The target is a DUF302 domain-containing protein: MEALDLLKRFDDLIKSIEIIEYNEEERVSKLKIRVLLFDNSILWVREVKIREKLIAYSYYWLRSNGKIIIGWDNAPHHREISTFPHHKHVGKNIEPSHETNLEDVLEFIHSFYFE

The starting antibody Fv, numbered sequentially along each chain, is: VH: EVQLVESGGGLVQPGGSLRLSCAASGFTVGLYAMNWVRQAPGKGLEWVGEIYSRAHGSTTHYAESVKGRFTISRDDSKNSLYLQMNSLKTEDTAVYYCARIPRRVRPGTPKRVLQSPWGQGTTVTVSS VL: DIVMTQTPLSLSVTPGQPASISCKSSQSLLYDDGNSRLNWVLQKPGQSPQRLIYETSNRDSGVPDRFSGSGSGTDFTLKISRVEAEDVGVYYCMQVYSLITFGQGTKLEIK

Predicted structure:
Amino acid sequence: MEALDLLKRFDDLIKSIEIIEYNEEERVSKLKIRVLLFDNSILWVREVKIREKLIAYSYYWLRSNGKIIIGWDNAPHHREISTFPHHKHVGKNIEPSHETNLEDVLEFIHSFYFE
Amino acid sequence: EVQLVESGGGLVQPGGSLRLSCAASGFTVGLYAMNWVRQAPGKGLEWVGEIYSRAHGSTTHYAESVKGRFTISRDDSKNSLYLQMNSLKTEDTAVYYCARIPRRVRPGTPKRVLQSPWGQGTTVTVSS
Amino acid sequence: DIVMTQTPLSLSVTPGQPASISCKSSQSLLYDDGNSRLNWVLQKPGQSPQRLIYETSNRDSGVPDRFSGSGSGTDFTLKISRVEAEDVGVYYCMQVYSLITFGQGTKLEIK
């Protein structure tokens, strides 16, 4: 599983990883992972791939109390955003975000903490 | 173990070019800002430049003394840092170090991230 | 660029006696978390530089407690309470607030 190999490269950030859901059929994979970070914040990882192409993603970085720090996703609910369907949630606000992947998110969080 | 090893130093004439390499092990260079620092014979340390992490766009900054002549780059697939030196001058003669130099410590920072490794250095001599 | 000024540039100390090195910056290194972005680096004879102190006063792993850093803003001090033979080398202050710059270095020798 590519996501687990990737998470291992960021073991400085990570206290624990819990796989909530992993389903792989011939053409489609679905993944849901809870990642507990070193400061007890949480990264929720959701991915749907068809033939190894990432088509739906949701990466939500939460404080220990569950409030959103930043959430990146491509759910088609924010048509007003210039990068539709790709966007990010910064606290309570919705902002433009180019298409992203788990590696980009982990690199962002790493640089936020450890610059 | 976190380690940095420089290579590529040598003798070069003024106006020439040379490329230094820095191989990293025990950490991923693209996740950190990385630096080149030099030391001329019998002199103190002089910062040469930096390349920021991939998340910060791999942005580079240079000391005024080398700006326009030196270029820092990174090859993530080789976990290596490079210093391309062009239009070399005799005053560029020095031992060149690569280094990871953390700027800030946050509470709970893991020890491996806190480390500030320096390489053993590679010698560049610019002489006619 | 932030200019770092060290004094003295050379220091000769009888073993067991204290030593003190001053470092002044041309502008404040104080950050909004209350910490100053000032490190101390030691280069022992024939060796690569190694960080000794980070964020003004924090000792790196393996650094003896006879070394202490203090100061804030623009004025910083490295103190060695009791100098030993293994402490010889050149000490640099290094600011990491905006880019990176070093002081001139202080050469510590044993009398």

All structures and binding outcomes here are computed predictions, and none has been measured.

Q: Would heavy-chain R112P disrupt binding to the target?

A: Yes, predicted binding is weaker. In the starting design, this CDR-H3 arginine forms a salt bridge with target D12. Proline has no charge to offer the aspartate and also restricts the backbone, either of which could explain why the variant cannot be placed reliably on the target. The starting design remains the running best.

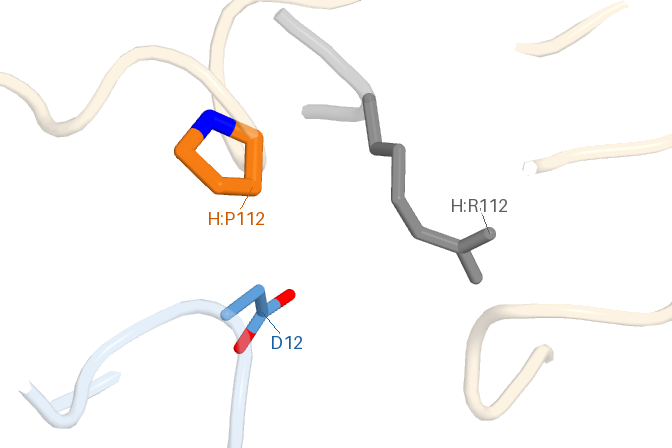
Heavy-chain R112P is shown beside target D12, with the old side chain gray, the new one orange and the target's residues blue. These views use one predicted model apiece and draw its polar contacts as dashes; only those that persist from model to model count as bonds in the text.

Q: Is heavy-chain G108N an upgrade?

A: No, it is predicted to be more of a sidegrade. Glycine and asparagine alike only graze target F38 from CDR-H3, so the added amide seems to find little to do. Elsewhere, heavy-chain L31 loses its backbone hydrogen bond to target H110, at no evident cost. The change is not kept.

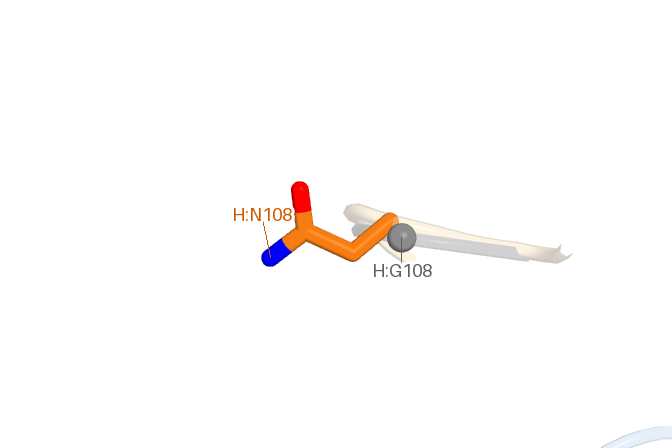
Heavy-chain G108N is shown with no target residue near enough to be drawn.

Q: In which direction does heavy-chain Y32R push binding?

A: Downward, in the prediction. The CDR-H1 tyrosine lies against target H110 and hydrogen-bonds to it, whereas the arginine variant has no dependable bound structure. Arginine can donate hydrogen bonds too, but its flexible, charged side chain is probably a poor substitute for an aromatic ring beside the histidine. Tyrosine stays.

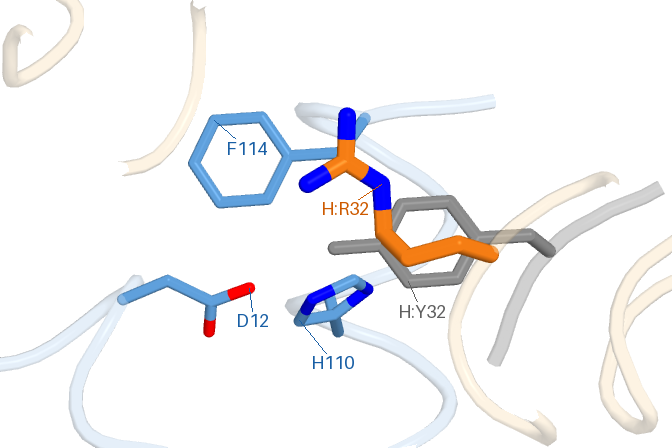
Heavy-chain Y32R is shown with target D12, H110 and F114.

Q: Is heavy-chain L31D+R112F bad news for binding?

A: Yes, the prediction is bad news. Heavy-chain L31, in CDR-H1, nestles against target F10, E107 and H110, while heavy-chain R112 pairs with target D12. Aspartate would bring negative charge close to target E107, and phenylalanine cannot form a salt bridge. Either could hurt, but the modelled complex is too uncertain to show new contacts. Neither change is kept.

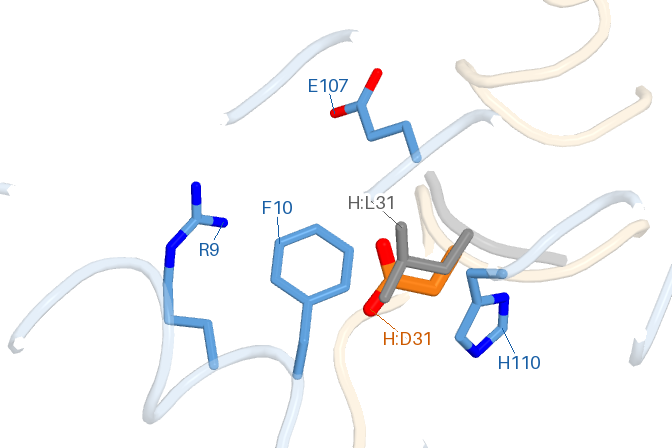
Heavy-chain L31D is laid onto the earlier design's pose, near target R9, F10, E107 and H110.

Q: Would heavy-chain A33N+G108L+R112I disrupt binding?

A: Yes, binding is expected to suffer, and no trustworthy arrangement of the complex emerges. Beforehand, heavy-chain A33 in CDR-H1 only brushes target E115, as heavy-chain G108 does target F38. Losing the arginine's salt bridge to target D12 is a plausible cause, since it is common to every replacement at that position, though the other changes may contribute. The running best is unchanged.

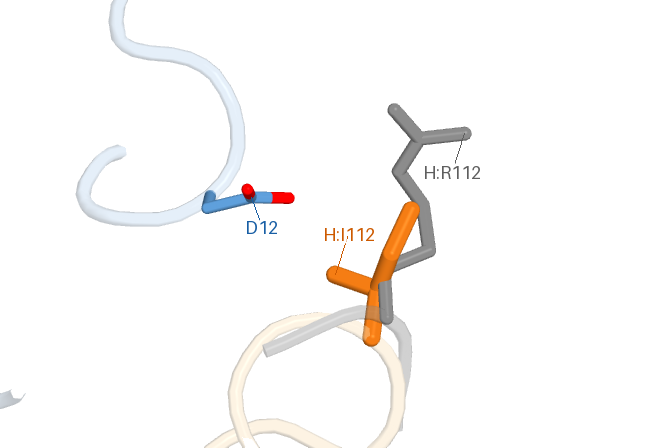
Heavy-chain R112I is overlaid on the earlier design's pose beside target D12.

Q: Is heavy-chain Y32F+R54H+T109L an upgrade?

A: No, it is a predicted downgrade. Phenylalanine lacks the hydroxyl with which tyrosine can bond to target H110. Histidine, shorter and mostly neutral, is unlikely to preserve the CDR-H2 arginine's salt bridges to target E103 and E107. Leucine adds bulk where the CDR-H3 threonine rests on target F114. The variant's placement is unresolved, no single change can be blamed, and all are dropped.

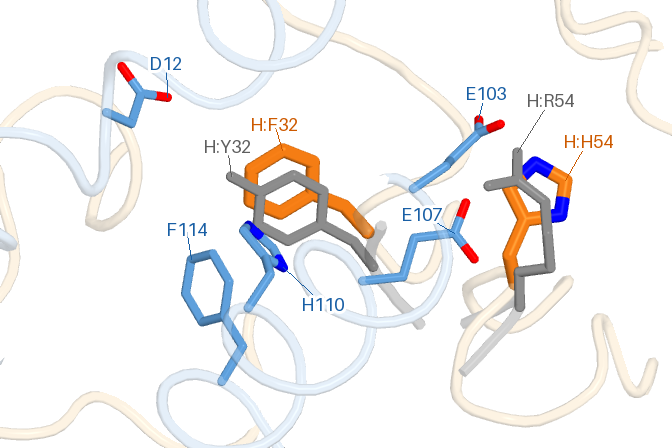
Heavy-chain Y32F+R54H is shown with target D12, E103, E107, H110 and F114.

Q: In which direction does heavy-chain Y52R push binding?

A: Sharply upward, by prediction. The CDR-H2 tyrosine has no consistent contact with the target, but arginine forms a salt bridge with target E115, and neighbouring heavy-chain S53 gains a hydrogen bond to target S111. These gains apparently outweigh the loss of the hydrogen bond from heavy-chain Y32 to target H110 and the salt bridge from heavy-chain R54 to target E103. This variant becomes the running best.

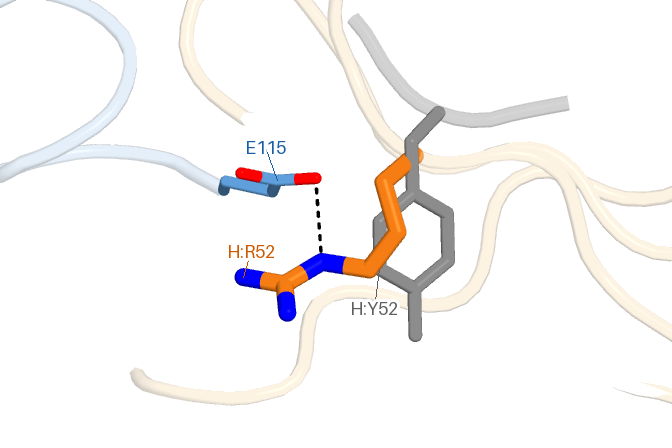
Heavy-chain Y52R is shown beside target E115.

Q: Does heavy-chain Y32L+R52K+R106D spell bad news for binding?

A: Yes, very bad news for predicted binding. In the running best, heavy-chain Y32 leans on target H110, heavy-chain R52 pairs with target E115, and heavy-chain R106 in CDR-H3 lies along target F112 and Y113, hydrogen-bonding to their backbone. The changes respectively remove a ring, shorten a positive side chain and reverse a charge. Their separate effects are unknown, the variant yields no credible docking, and it is set aside.

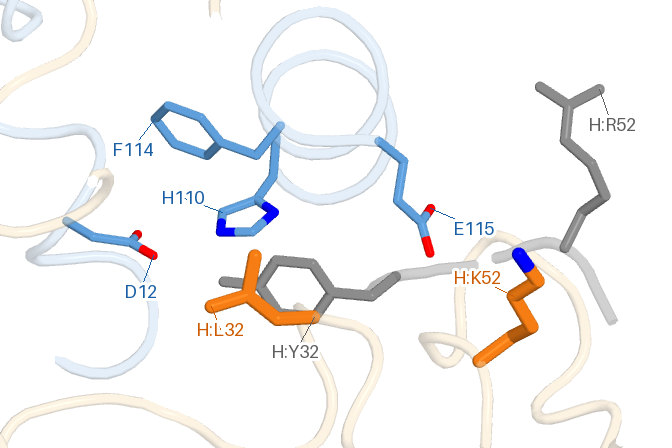
Heavy-chain Y32L+R52K is shown with target D12, H110, F114 and E115.

Q: Would heavy-chain P110V disrupt binding?

A: Yes, modelled binding is severely disrupted. This CDR-H3 proline sits against target D12 and F114, and with valine the antibody's position on the target becomes uncertain. Valine is also small and nonpolar, which suggests that proline's ring shape or its restraint of the loop is what matters. Proline is retained.

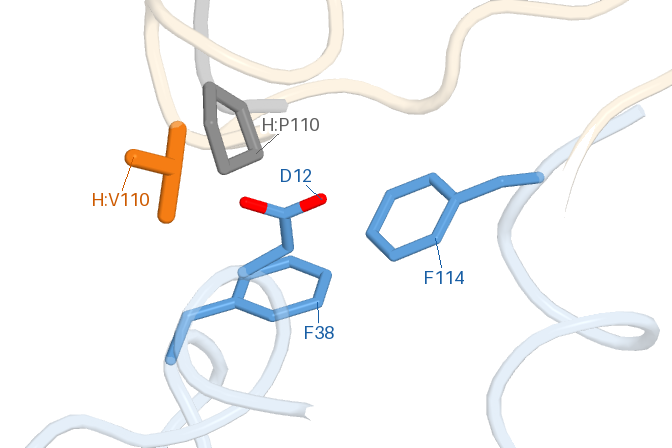
Heavy-chain P110V is shown among target D12, F38 and F114.

Q: Is heavy-chain H56K+R103K an upgrade?

A: Yes, a large predicted upgrade. The CDR-H2 histidine touches target S111 and E115 and hydrogen-bonds to the latter, while its lysine replacement merely skims both. In CDR-H3, the arginine's faint contact with target E115 disappears, and elsewhere heavy-chain S53 loses its hydrogen bond to target S111. These contacts do not explain the gain. Both changes join heavy-chain Y52R in the running best.

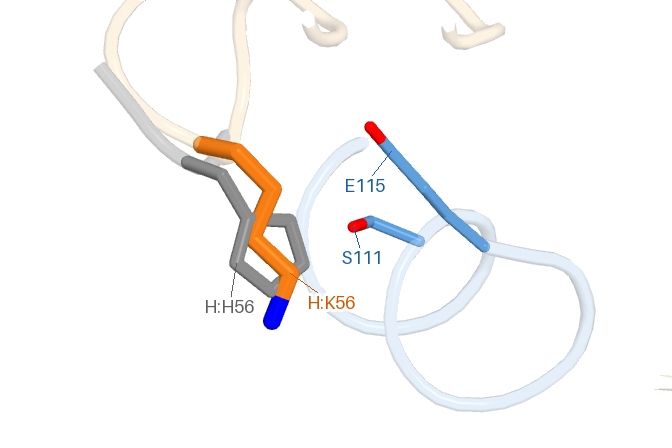
Heavy-chain H56K is shown beside target S111 and E115.

Q: In which direction does heavy-chain P102L+R106Y, together with light-chain T56A, push binding?

A: Upward, as computed. In CDR-H3, leucine reaches target F114 where proline had no lasting contact. Tyrosine gives up the arginine's hydrogen bonds to the target backbone but settles against target F38, F112 and Y113. Light-chain position 56, in CDR-L2, has no regular target contact before or after. Better coverage of the aromatic patch is a reasonable explanation, although no change is tested alone. All three enter the running best.

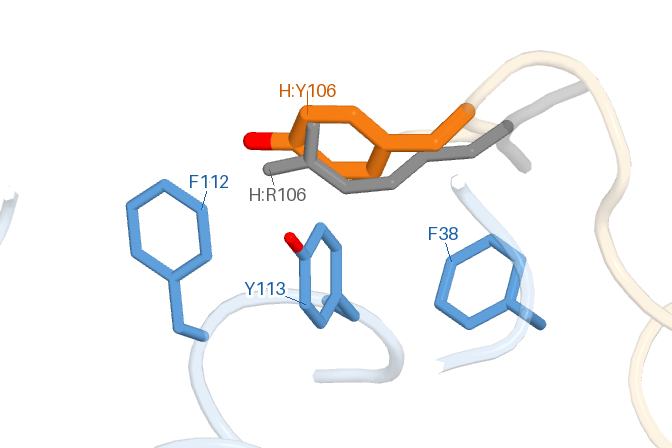
Heavy-chain R106Y is shown with target F38, F112 and Y113.

Q: Is heavy-chain Y32D bad news for binding?

A: Yes, predicted binding falls. The tyrosine now rests on both target H110 and F114, whereas aspartate offers only a hydrogen bond to the histidine. Heavy-chain L102 and P110 also lose their hold on target F114, and heavy-chain Y106 leaves target F112. New contacts from heavy-chain R104 to target F114 and E115 do not compensate. The ring seems to support the packing around it, and tyrosine stays.

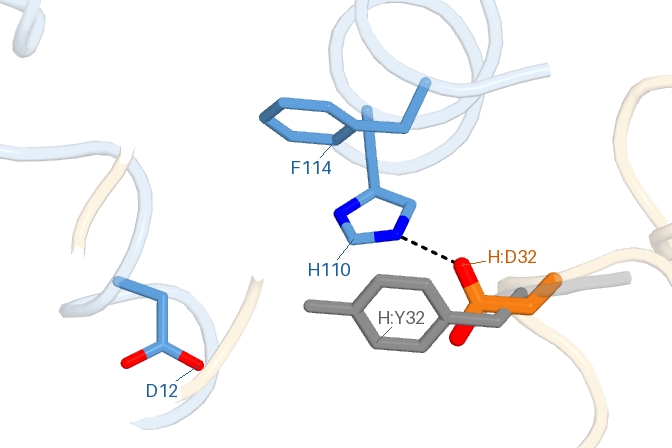
Heavy-chain Y32D is shown with target D12, H110 and F114.

Q: Would heavy-chain L31R+P110E disrupt binding?

A: Yes, binding is predicted to be far weaker. Arginine keeps the leucine's contacts with target F10 and H110 but not E107. It hydrogen-bonds to the backbone of target R9, yet brings its positive charge close to that residue's own. Glutamate loses the proline's packing against target F38 and F114. Heavy-chain Y32 gains a hydrogen bond to target H110 and heavy-chain T109 reaches target F38, but repulsion and lost packing probably count for more. Neither change is kept.

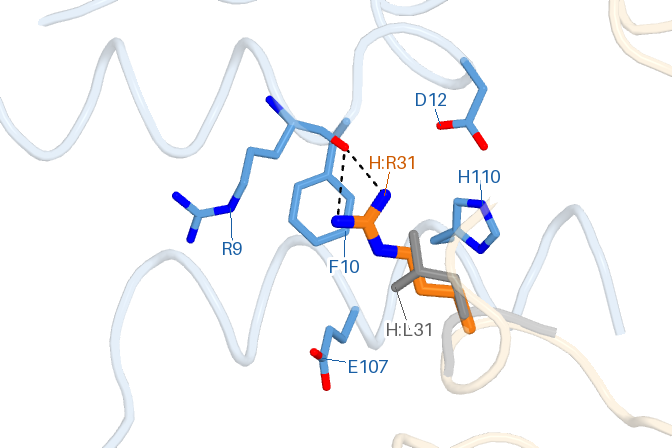
Heavy-chain L31R is shown with target R9, F10, D12, E107 and H110.

Q: Is heavy-chain L102I+G108Y an upgrade?

A: No, it is computed to be a sidegrade. Isoleucine meets target F114 as leucine does, suggesting that either branched nonpolar side chain serves. Tyrosine, like glycine and asparagine before it, makes only glancing contact with target F38 despite its size. The running best stands.

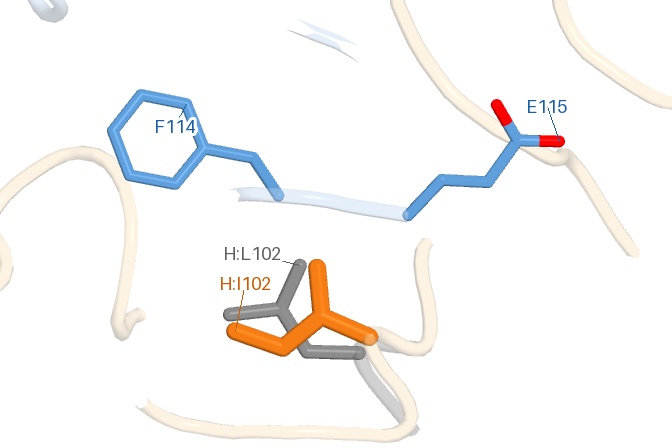
Heavy-chain L102I is shown beside target F114 and E115.

Q: In which direction does heavy-chain A33Y+R52H+K56H push binding?

A: Steeply downward, in the prediction. Heavy-chain Y33 touches target E115 as alanine does, and heavy-chain H56 adds a hydrogen bond to the backbone of target S111. However, heavy-chain H52 loses the salt bridge to target E115, heavy-chain S53 loses its hydrogen bonds to that glutamate, and heavy-chain P110 slips off target F114. A looser grip on the glutamate is a likely contributor, despite a new backbone hydrogen bond to it from heavy-chain K103. The changes are dropped.

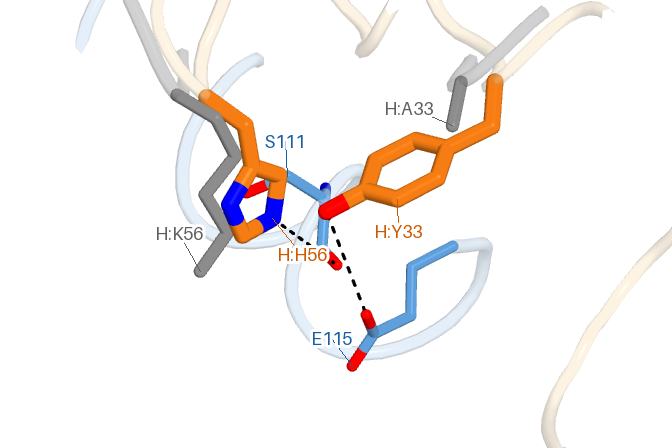
Heavy-chain A33Y+K56H is shown with target S111 and E115.

Q: Would heavy-chain L31W+S53R be bad news for binding?

A: Yes, expected binding is far worse. The leucine fits against target F10, E107 and H110, and the serine hydrogen-bonds to target E115 through both backbone and side chain. The much larger replacements may crowd these sites, although there is no reliable model of the complex to confirm it. Neither is carried forward.

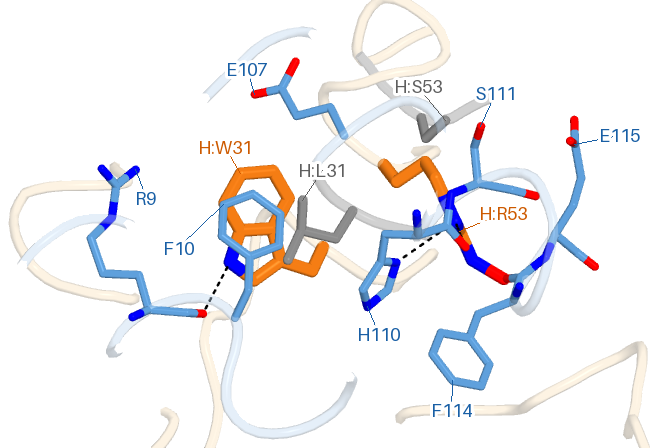
Heavy-chain L31W+S53R is shown with target residues including F10, E107, H110 and E115.

The best design overall carries heavy-chain Y52R+H56K+P102L+R103K+R106Y and light-chain T56A, and is predicted to bind far better than the start. Its sequence is: VH: EVQLVESGGGLVQPGGSLRLSCAASGFTVGLYAMNWVRQAPGKGLEWVGEIRSRAKGSTTHYAESVKGRFTISRDDSKNSLYLQMNSLKTEDTAVYYCARILKRVYPGTPKRVLQSPWGQGTTVTVSS VL: DIVMTQTPLSLSVTPGQPASISCKSSQSLLYDDGNSRLNWVLQKPGQSPQRLIYEASNRDSGVPDRFSGSGSGTDFTLKISRVEAEDVGVYYCMQVYSLITFGQGTKLEIK

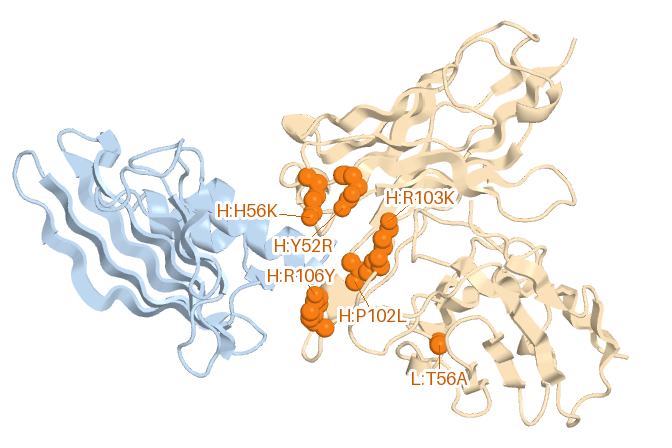
The whole final complex is shown with the target pale blue, the binder pale orange and the side chains that differ from the start as orange spheres.

The predictions favor a heavy chain that pairs positive charges with the target's acidic residues and covers its aromatic ones. In the confidently modelled final interface, heavy-chain R52, R54 and R112 pair with target E115, E107 and D12, respectively. Arginine at heavy-chain 52 has the clearest support, as it helps on its own, and the small heavy-chain S53 beside it hydrogen-bonds to the same glutamate.

For packing, they favor nonpolar heavy-chain L31 and aromatic Y32 around target H110, heavy-chain P110 against target F38 and F114, and leucine or isoleucine at heavy-chain 102, which joins heavy-chain T109 and V113 on target F114. Heavy-chain Y106 on the aromatic patch and heavy-chain K56 by target S111 belong to favorable combinations, but, as with heavy-chain L102, their individual worth is untested.

Enlarging heavy-chain G108 brings no predicted benefit. The changes most clearly to avoid are charged residues at heavy-chain 32, valine in place of heavy-chain P110 and proline in place of heavy-chain R112. Combined changes also argue against other replacements of the salt-bridging arginines, charge or bulk at heavy-chain 31, and a large side chain at heavy-chain 53.